A nanobody against a DUF1311 domain-containing protein

The nanobody covered a largely helical surface of its target, a DUF1311 domain-containing protein from Maribacter algarum, where aspartates and glutamates surrounded a patch of leucines. All structures and binding effects described here were computed, and none were measured.

Target sequence: MLLVTSIGYAQVDCTGLNEADCEDAKKHEKLLVEDRENDLKEIRKELTKRRSASTWSKINKCNVDAEKLLLQISRLVRGSDGWIDQVDKLYLRYSNCLRKAQPKTTVPGGADEGEKGTAF

Starting nanobody: QVQLVESGGGLVQAGGSLRLSCAASGFTTVFNYNHWYRQAPGKEREWVAAIRGGGGRTHYADSVKGRFTISRDNAKNTVYLQMNSLKPEDTAVYYCNVYGGGRSRGGEDYWGQGTQVTVSA

This is the structural model for those sequences.
């Protein structure tokens, strides 16, 4: 389907909005989609990190489960409500899984302001 | 029901700092976006910064990058705007806003009543 072909997210409906409110709504929609795209990039980066065998054995199930959800997400329209919901689900499940598997040395939640909005 | 209460505004000299707070109640979703907007007399409302609830991703208008920092304390449901190196052109009423209490475009905007920031030369 080539509906304006930007694949991937719901149109911003500005019906009844003045120009400023319409621009605010567009900004919000852009943040919704871009942040989820960045979440996916960071999850894929975490999945490909080189690990010691000891670390890998602790987090392998987390990685396998994340890859299953990534496959499901790849079948969804980018920016759709379903896509947003499933990316949020993956992000929370994966970050929680990593935190539980590595409670003292974990990347999730251990980042200071330098990591900016990531859970790992 | 959703309530937003801003505080921390005041009068400060150029080069000074202020921290604004926005205490929120009535929200349950992890991934709400909190925004700060500002409006100076005779000007249109200007978007300043945003923070995503879960994960804490932050976004800034170019005019404030490097000077302002938005942050969130999820346990207190409170968003902060740390404003450093303030300039007279930062003078405005600052509003906090929560957007996306569901995935609605403009239908679920909640606004605080604003807090005045005045930066003197």
């Amino acid at each position: 389907m080539l509906l304006v072909t930007s694949i991937g997210y719901a149109q911003v409906d500005c019906t009844g909005l003045n120009e400023a409110d319409c621009e605010d709504a567009k900004k919000h929609e852009k943040l919704l989609v871009e942040d989820r795209e960045n979440d996916l990039k960071e999850i894929r980066k975490e999945l490909t990190k080189r690990r010691s065998a000891s670390t890998w054995s602790k987090i392998n199930k987390c990685n396998v489960d994340a890859e299953k959800l990534l496959l499901q997400i790849s079948r969804l329209v980018r920016g759709s409500d379903g896509w947003i919901d499933q990316v949020d689900k993956l992000y929370l499940r994966y970050s929680n899984c990593l935190r539980k598997a590595q409670p003292k040395t974990t990347v999730p939640g251990g980042a200071d302001e330098g990591e900016k909005g990531t859970a790992f | 029901q959703v309530q937003l209460v801003e505080s921390g505004g005041g009068l400060v000299q150029a080069g000074g700092s202020l921290r604004l707070s926005c205490a929120a109640s009535g929200f349950t979703t992890v991934f709400n976006y909190n925004h700060w907007y500002r409006q100076a007399p005779g000007k249109e409302r200007e978007w300043v910064a945003a923070i995503r609830g879960g994960g804490g991703r932050t976004h800034y208008a170019d005019s404030v990058k490097g000077r302002f920092t938005i942050s969130r304390d999820n346990a207190k449901n409170t968003v902060y705007l740390q404003m450093n190196s303030l300039k007279p052109e930062d003078t405005a009423v600052y509003y906090c806003n929560v957007y996306g209490g569901g995935r609605s475009r403009g239908g679920e905007d909640y606004w605080g009543q604003g807090t005045q920031v005045t930066v003197s030369a």

Numbering runs sequentially along each chain, without an antibody scheme. Residues belong to the binder unless assigned to the target. Each design was compared with the parent sequence, the best one up to that point.

Following Tyr33Gln/Tyr99Thr, the complex was predicted to be far less stable. In CDR1, Tyr33 had lain against target His28, Leu31 and Leu32 and hydrogen-bonded to target Asp35 and Arg36, while Tyr99 in CDR3 rested on the same histidine. The variant had no reliable pose, perhaps because smaller polar side chains could not replace the two rings.

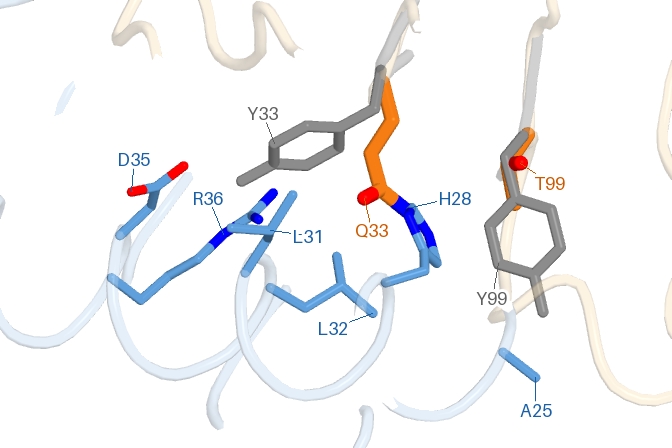
Tyr33Gln/Tyr99Thr near target His28, Leu31, Leu32 and Asp35, with old side chains gray, new ones orange and target residues blue. Dashes in these pictures mark polar contacts in a single prediction; the description keeps to bonds found in a majority of the models.

Phe31Tyr/Arg103Gln was strongly unfavorable for predicted binding. Phe31 in CDR1 had packed against target Asp88 and Leu92, and Arg103 in CDR3 had grazed target Glu29. Burying a hydroxyl or removing a positive charge could each have been costly, but the model gave no dependable placement to examine.

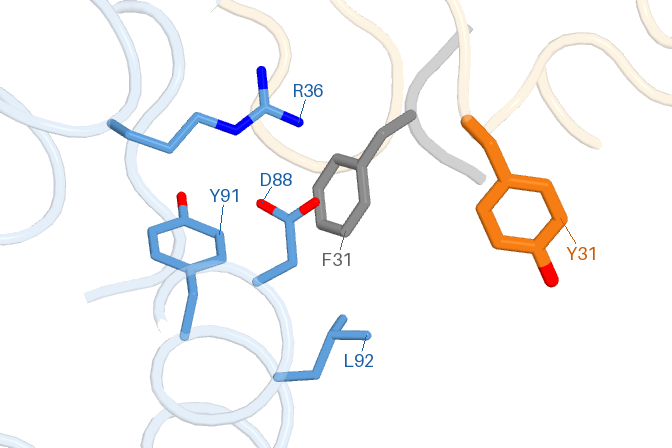
Phe31Tyr beside target Asp88, Tyr91 and Leu92.

With Arg52Tyr/Arg103Glu engineered in, the nanobody was expected to be a much looser partner. Arg52 in CDR2 had formed salt bridges with target Asp39 and Asp88, despite lying near target Arg36. Tyrosine could not supply that charge, and Glu103 brought a negative one to a position near target Glu29, which may explain why no convincing pose emerged.

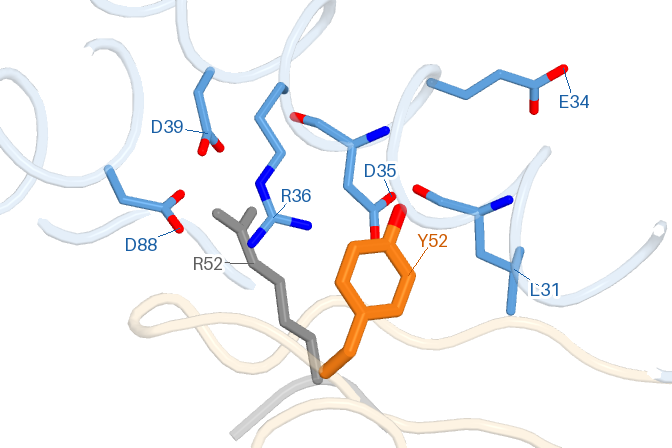
Arg52Tyr among target Asp35, Arg36, Asp39 and Asp88.

For Gly56His/His59Met, the takeaway was that modelled binding deteriorated sharply. In CDR2, Gly56 had brushed target Gly117, while His59 packed against target Leu31 and hydrogen-bonded to target Asp35. Methionine could not provide that bond, and histidine may have crowded position 56, though the variant's placement was too uncertain to tell.

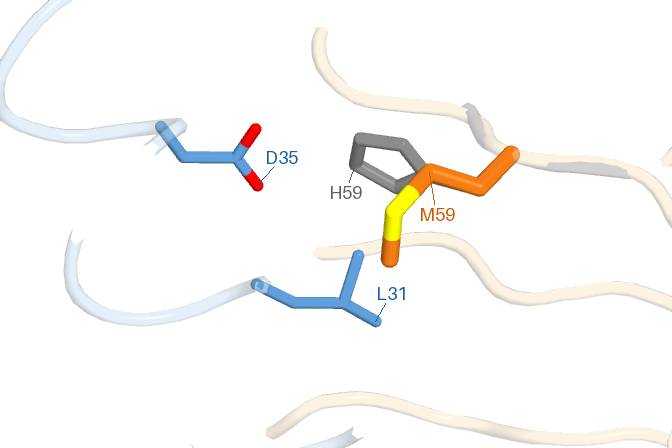
His59Met beside target Leu31 and Asp35.

Following Asn32Gln/Gly55Asp, the computed complex was more stable, and this became the parent sequence. Position 32 in CDR1 had no persistent contact either way. Gly55 in CDR2 had skimmed target Tyr91, Gly117 and Thr118, whereas Asp55 sat near the like charge of target Asp39. Elsewhere, Phe31 gained packing on target Tyr91 and Arg57 gained bonds to target Asp35, but Arg52 lost its contacts with target Asp35 and Asp88. These mixed changes did not clearly explain the gain.

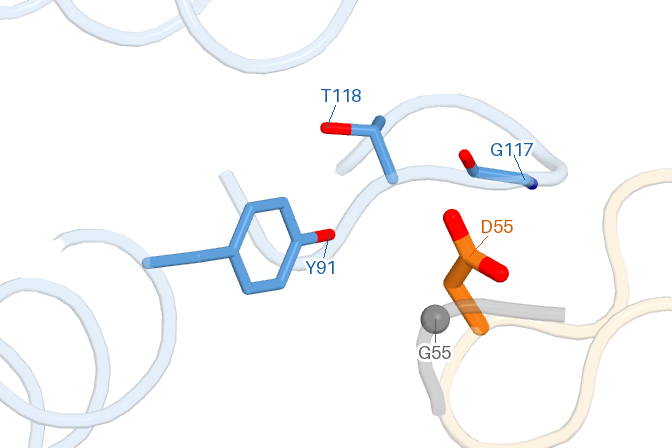
Gly55Asp near target Tyr91, Gly117 and Thr118.

His59Glu/Gly102Ala was predicted to be very unfavorable for binding, and no trustworthy pose was found. Glutamate put an acid where His59 had bonded to target Asp35, making repulsion plausible. Gly102 in CDR3 had made no lasting contact, and its share of the effect was unknown.

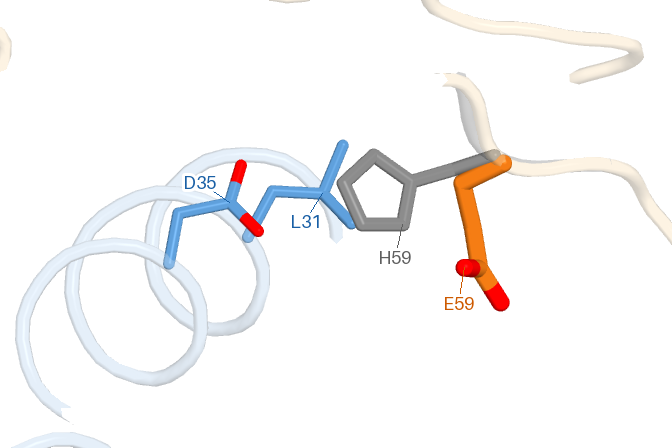
His59Glu beside target Leu31 and Asp35.

Engineering in Tyr33Asn/Asp55Leu gave the target a far looser partner in the prediction, with no settled pose. Leucine removed the like charge near target Asp39, but asparagine was probably too short to span the leucines and polar partners that Tyr33 had reached.

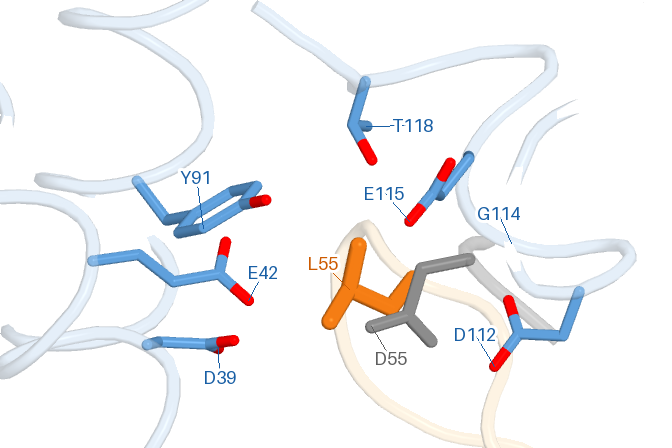
Asp55Leu near target Asp39, Glu42, Tyr91 and Thr118.

The takeaway for Tyr33Arg/Tyr99Arg was a steep fall in expected binding. Both tyrosines had packed on target His28, and Tyr99 had also bonded to the backbone of target Asp24. The variant could not be placed reliably. Even on an acidic surface, arginines were probably poor replacements for rings beside target Leu32 and Arg36.

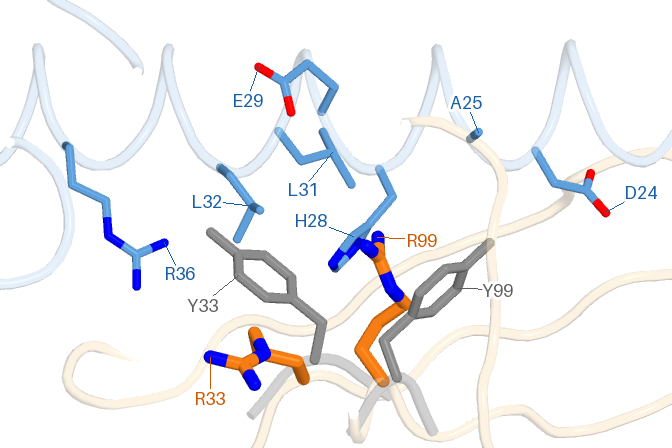
Tyr33Arg/Tyr99Arg near target Asp24, His28, Leu32 and Arg36.

Following Asn34Met/Asp55Gly, the modelled complex was much less stable and had no well-defined arrangement. Asn34 in CDR1 had not engaged the target steadily, and Gly55 restored the starting residue, removing the acid near target Asp39. The contacts did not explain this loss, although methionine might have disturbed the nanobody's own structure.

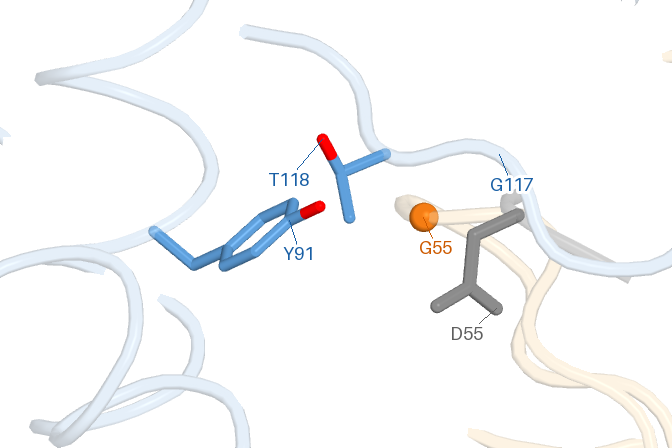
Asp55Gly near target Tyr91, Gly117 and Thr118.

Ala50Gln/Arg52Tyr was highly unfavorable for computed binding. Gln50 in CDR2, like the alanine, only grazed the target. Tyr52 gave up the salt bridge to target Asp39 and packed against target Leu32, Arg36 and Asp88. The nanobody shifted, Arg57 approached the like charge of target Arg36, and Phe31 lost its packing on target Asp88, Tyr91 and Leu92. The new packing apparently did not repay those losses.

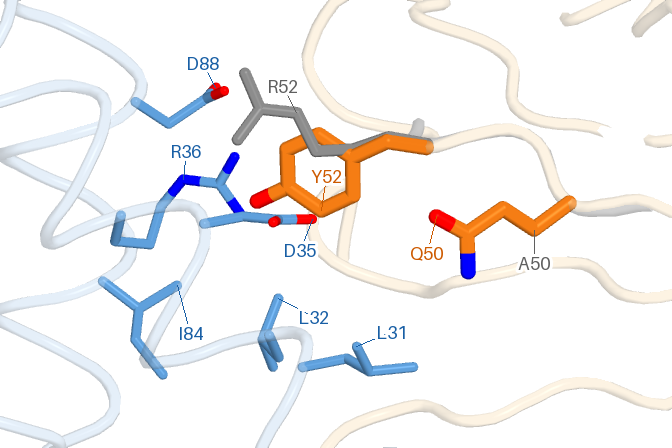
Ala50Gln/Arg52Tyr near target Leu31, Leu32, Arg36 and Asp88.

With Asp55Asn/Gly102Val built in, the nanobody was predicted to be a tighter partner, and this became the parent sequence. Asn55 touched target Asp39 lightly, without the charge conflict, and the backbone of Val102 hydrogen-bonded to target His28. The pose shifted, and Arg52 regained its packing on target Asp35 and its salt bridge to target Asp88. Either substitution could have contributed.

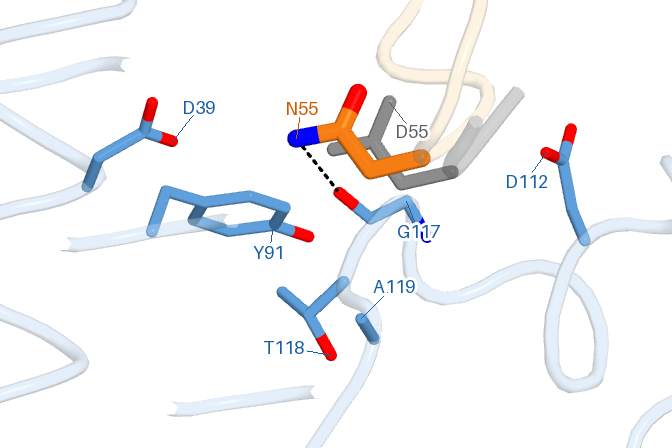
Asp55Asn near target Asp39, Tyr91 and Thr118.

For Arg52Thr/Ser104Leu, the takeaway was that predicted binding deteriorated greatly, leaving no credible pose. Short, neutral threonine could not bridge target Asp39 and Asp88 as Arg52 had. Ser104 in CDR3 had just reached target Ala25 and His28, where leucine may have been too bulky.

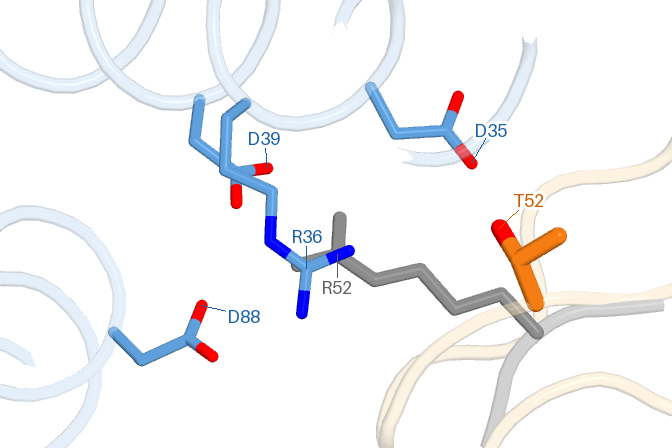
Arg52Thr among target Asp35, Arg36, Asp39 and Asp88.

Following Val30Ile/Tyr99Phe, the complex was computed to be less stable. Ile30 in CDR1 lost valine's faint contact with target Leu92. Phe99 kept the packing on target His28, added a backbone bond to it and reached target Ala25. However, the pose moved, and although Tyr33 gained a bond to the backbone of target Leu31, Val102 lost its bond to target His28 and Arg103 its salt bridge to target Asp81. Those losses may have outweighed the gains.

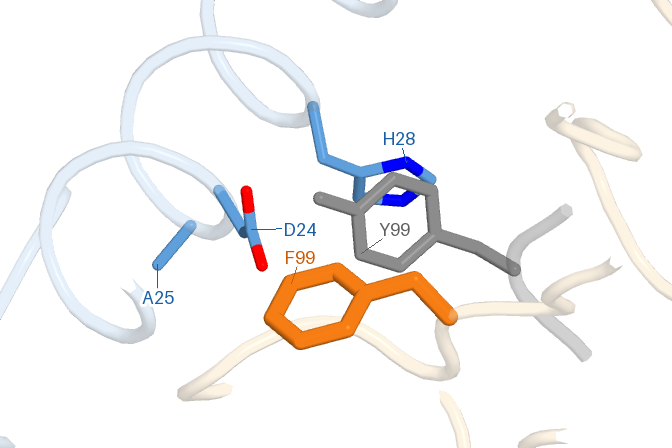
Tyr99Phe beside target Asp24, Ala25 and His28.

Tyr33Leu/Arg52Lys was markedly unfavorable for expected binding, and its placement was uncertain. Leucine kept hydrophobic bulk but could not make the hydrogen bonds from Tyr33 to target Asp35 and Arg36. Lysine kept the charge but lacked the broad guanidinium group that probably helped Arg52 engage two target aspartates.

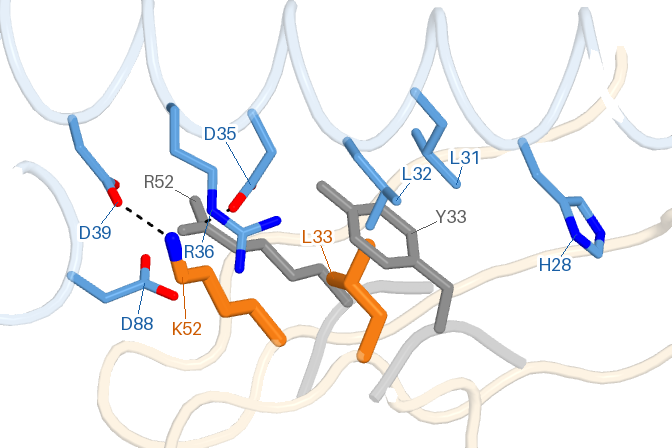
Tyr33Leu/Arg52Lys near target Leu32, Asp35, Asp39 and Asp88.

Engineering in Thr58Tyr/Asp109Arg offered the target a tighter partner in the model, and both substitutions were kept. Neither old residue had made a steady contact. Tyr58 in CDR2 hydrogen-bonded to the backbone of target Glu113 and Gly114 and packed against target Gly114 and Glu115. Arg109 in CDR3 formed salt bridges with target Asp21 and Asp24. Asn55 also gained a hydrogen bond to target Asp39, while Arg57 lost its salt bridge to target Asp35. Both substitutions seemed to extend the interface at its edges.

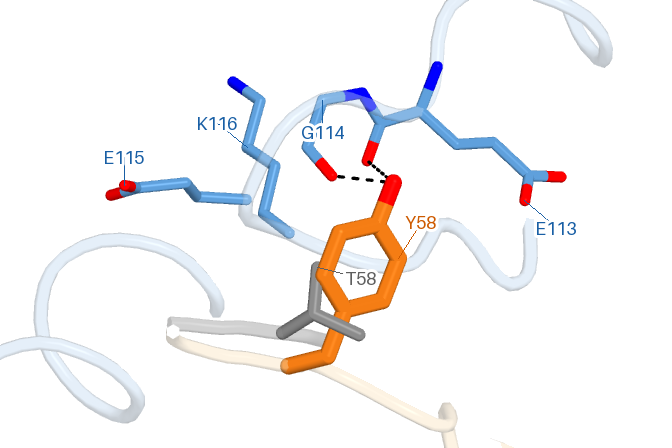
Thr58Tyr beside target Glu113, Gly114, Glu115 and Lys116.

That design was the best overall. It carried Asn32Gln/Gly55Asn/Thr58Tyr/Gly102Val/Asp109Arg and was predicted to bind far better than the starting nanobody, with a confidently modelled interface.

Final nanobody: QVQLVESGGGLVQAGGSLRLSCAASGFTTVFQYNHWYRQAPGKEREWVAAIRGGNGRYHYADSVKGRFTISRDNAKNTVYLQMNSLKPEDTAVYYCNVYGGVRSRGGERYWGQGTQVTVSA

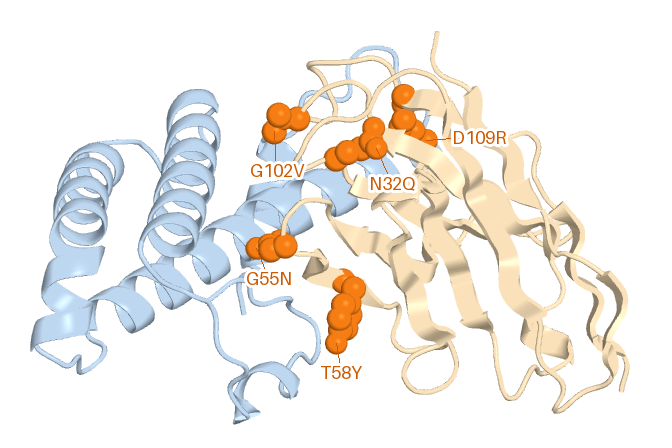
The final complex, with the target pale blue, the binder pale orange and side chains that differ from the start as orange spheres.

Because substitutions came in pairs, single-position preferences remained inferences. The predictions favored an aromatic center: Tyr33 on target His28 and Leu32 with bonds to target Asp35 and Arg36, Tyr99 on target His28, and Phe31 on target Tyr91 and Leu92. Framework Tyr37 and Trp47, never varied, covered target Asp24 and Lys27. Around this center, the predictions favored arginines facing acids: Arg45 and Arg109 at target Asp21 and Asp24, Arg52 at target Asp39 and Asp88, Arg57 at target Asp39 and Glu42, and Arg103 at target Glu29 and Asp81. His59 and neutral Asn55 supplied hydrogen bonds, Val102 packed on target Leu32, and Tyr58 reached the target's C-terminal loop. The predictions argued against replacing Tyr33, Arg52 or His59, and against acids at positions 59 and 103, where they would face the target's own.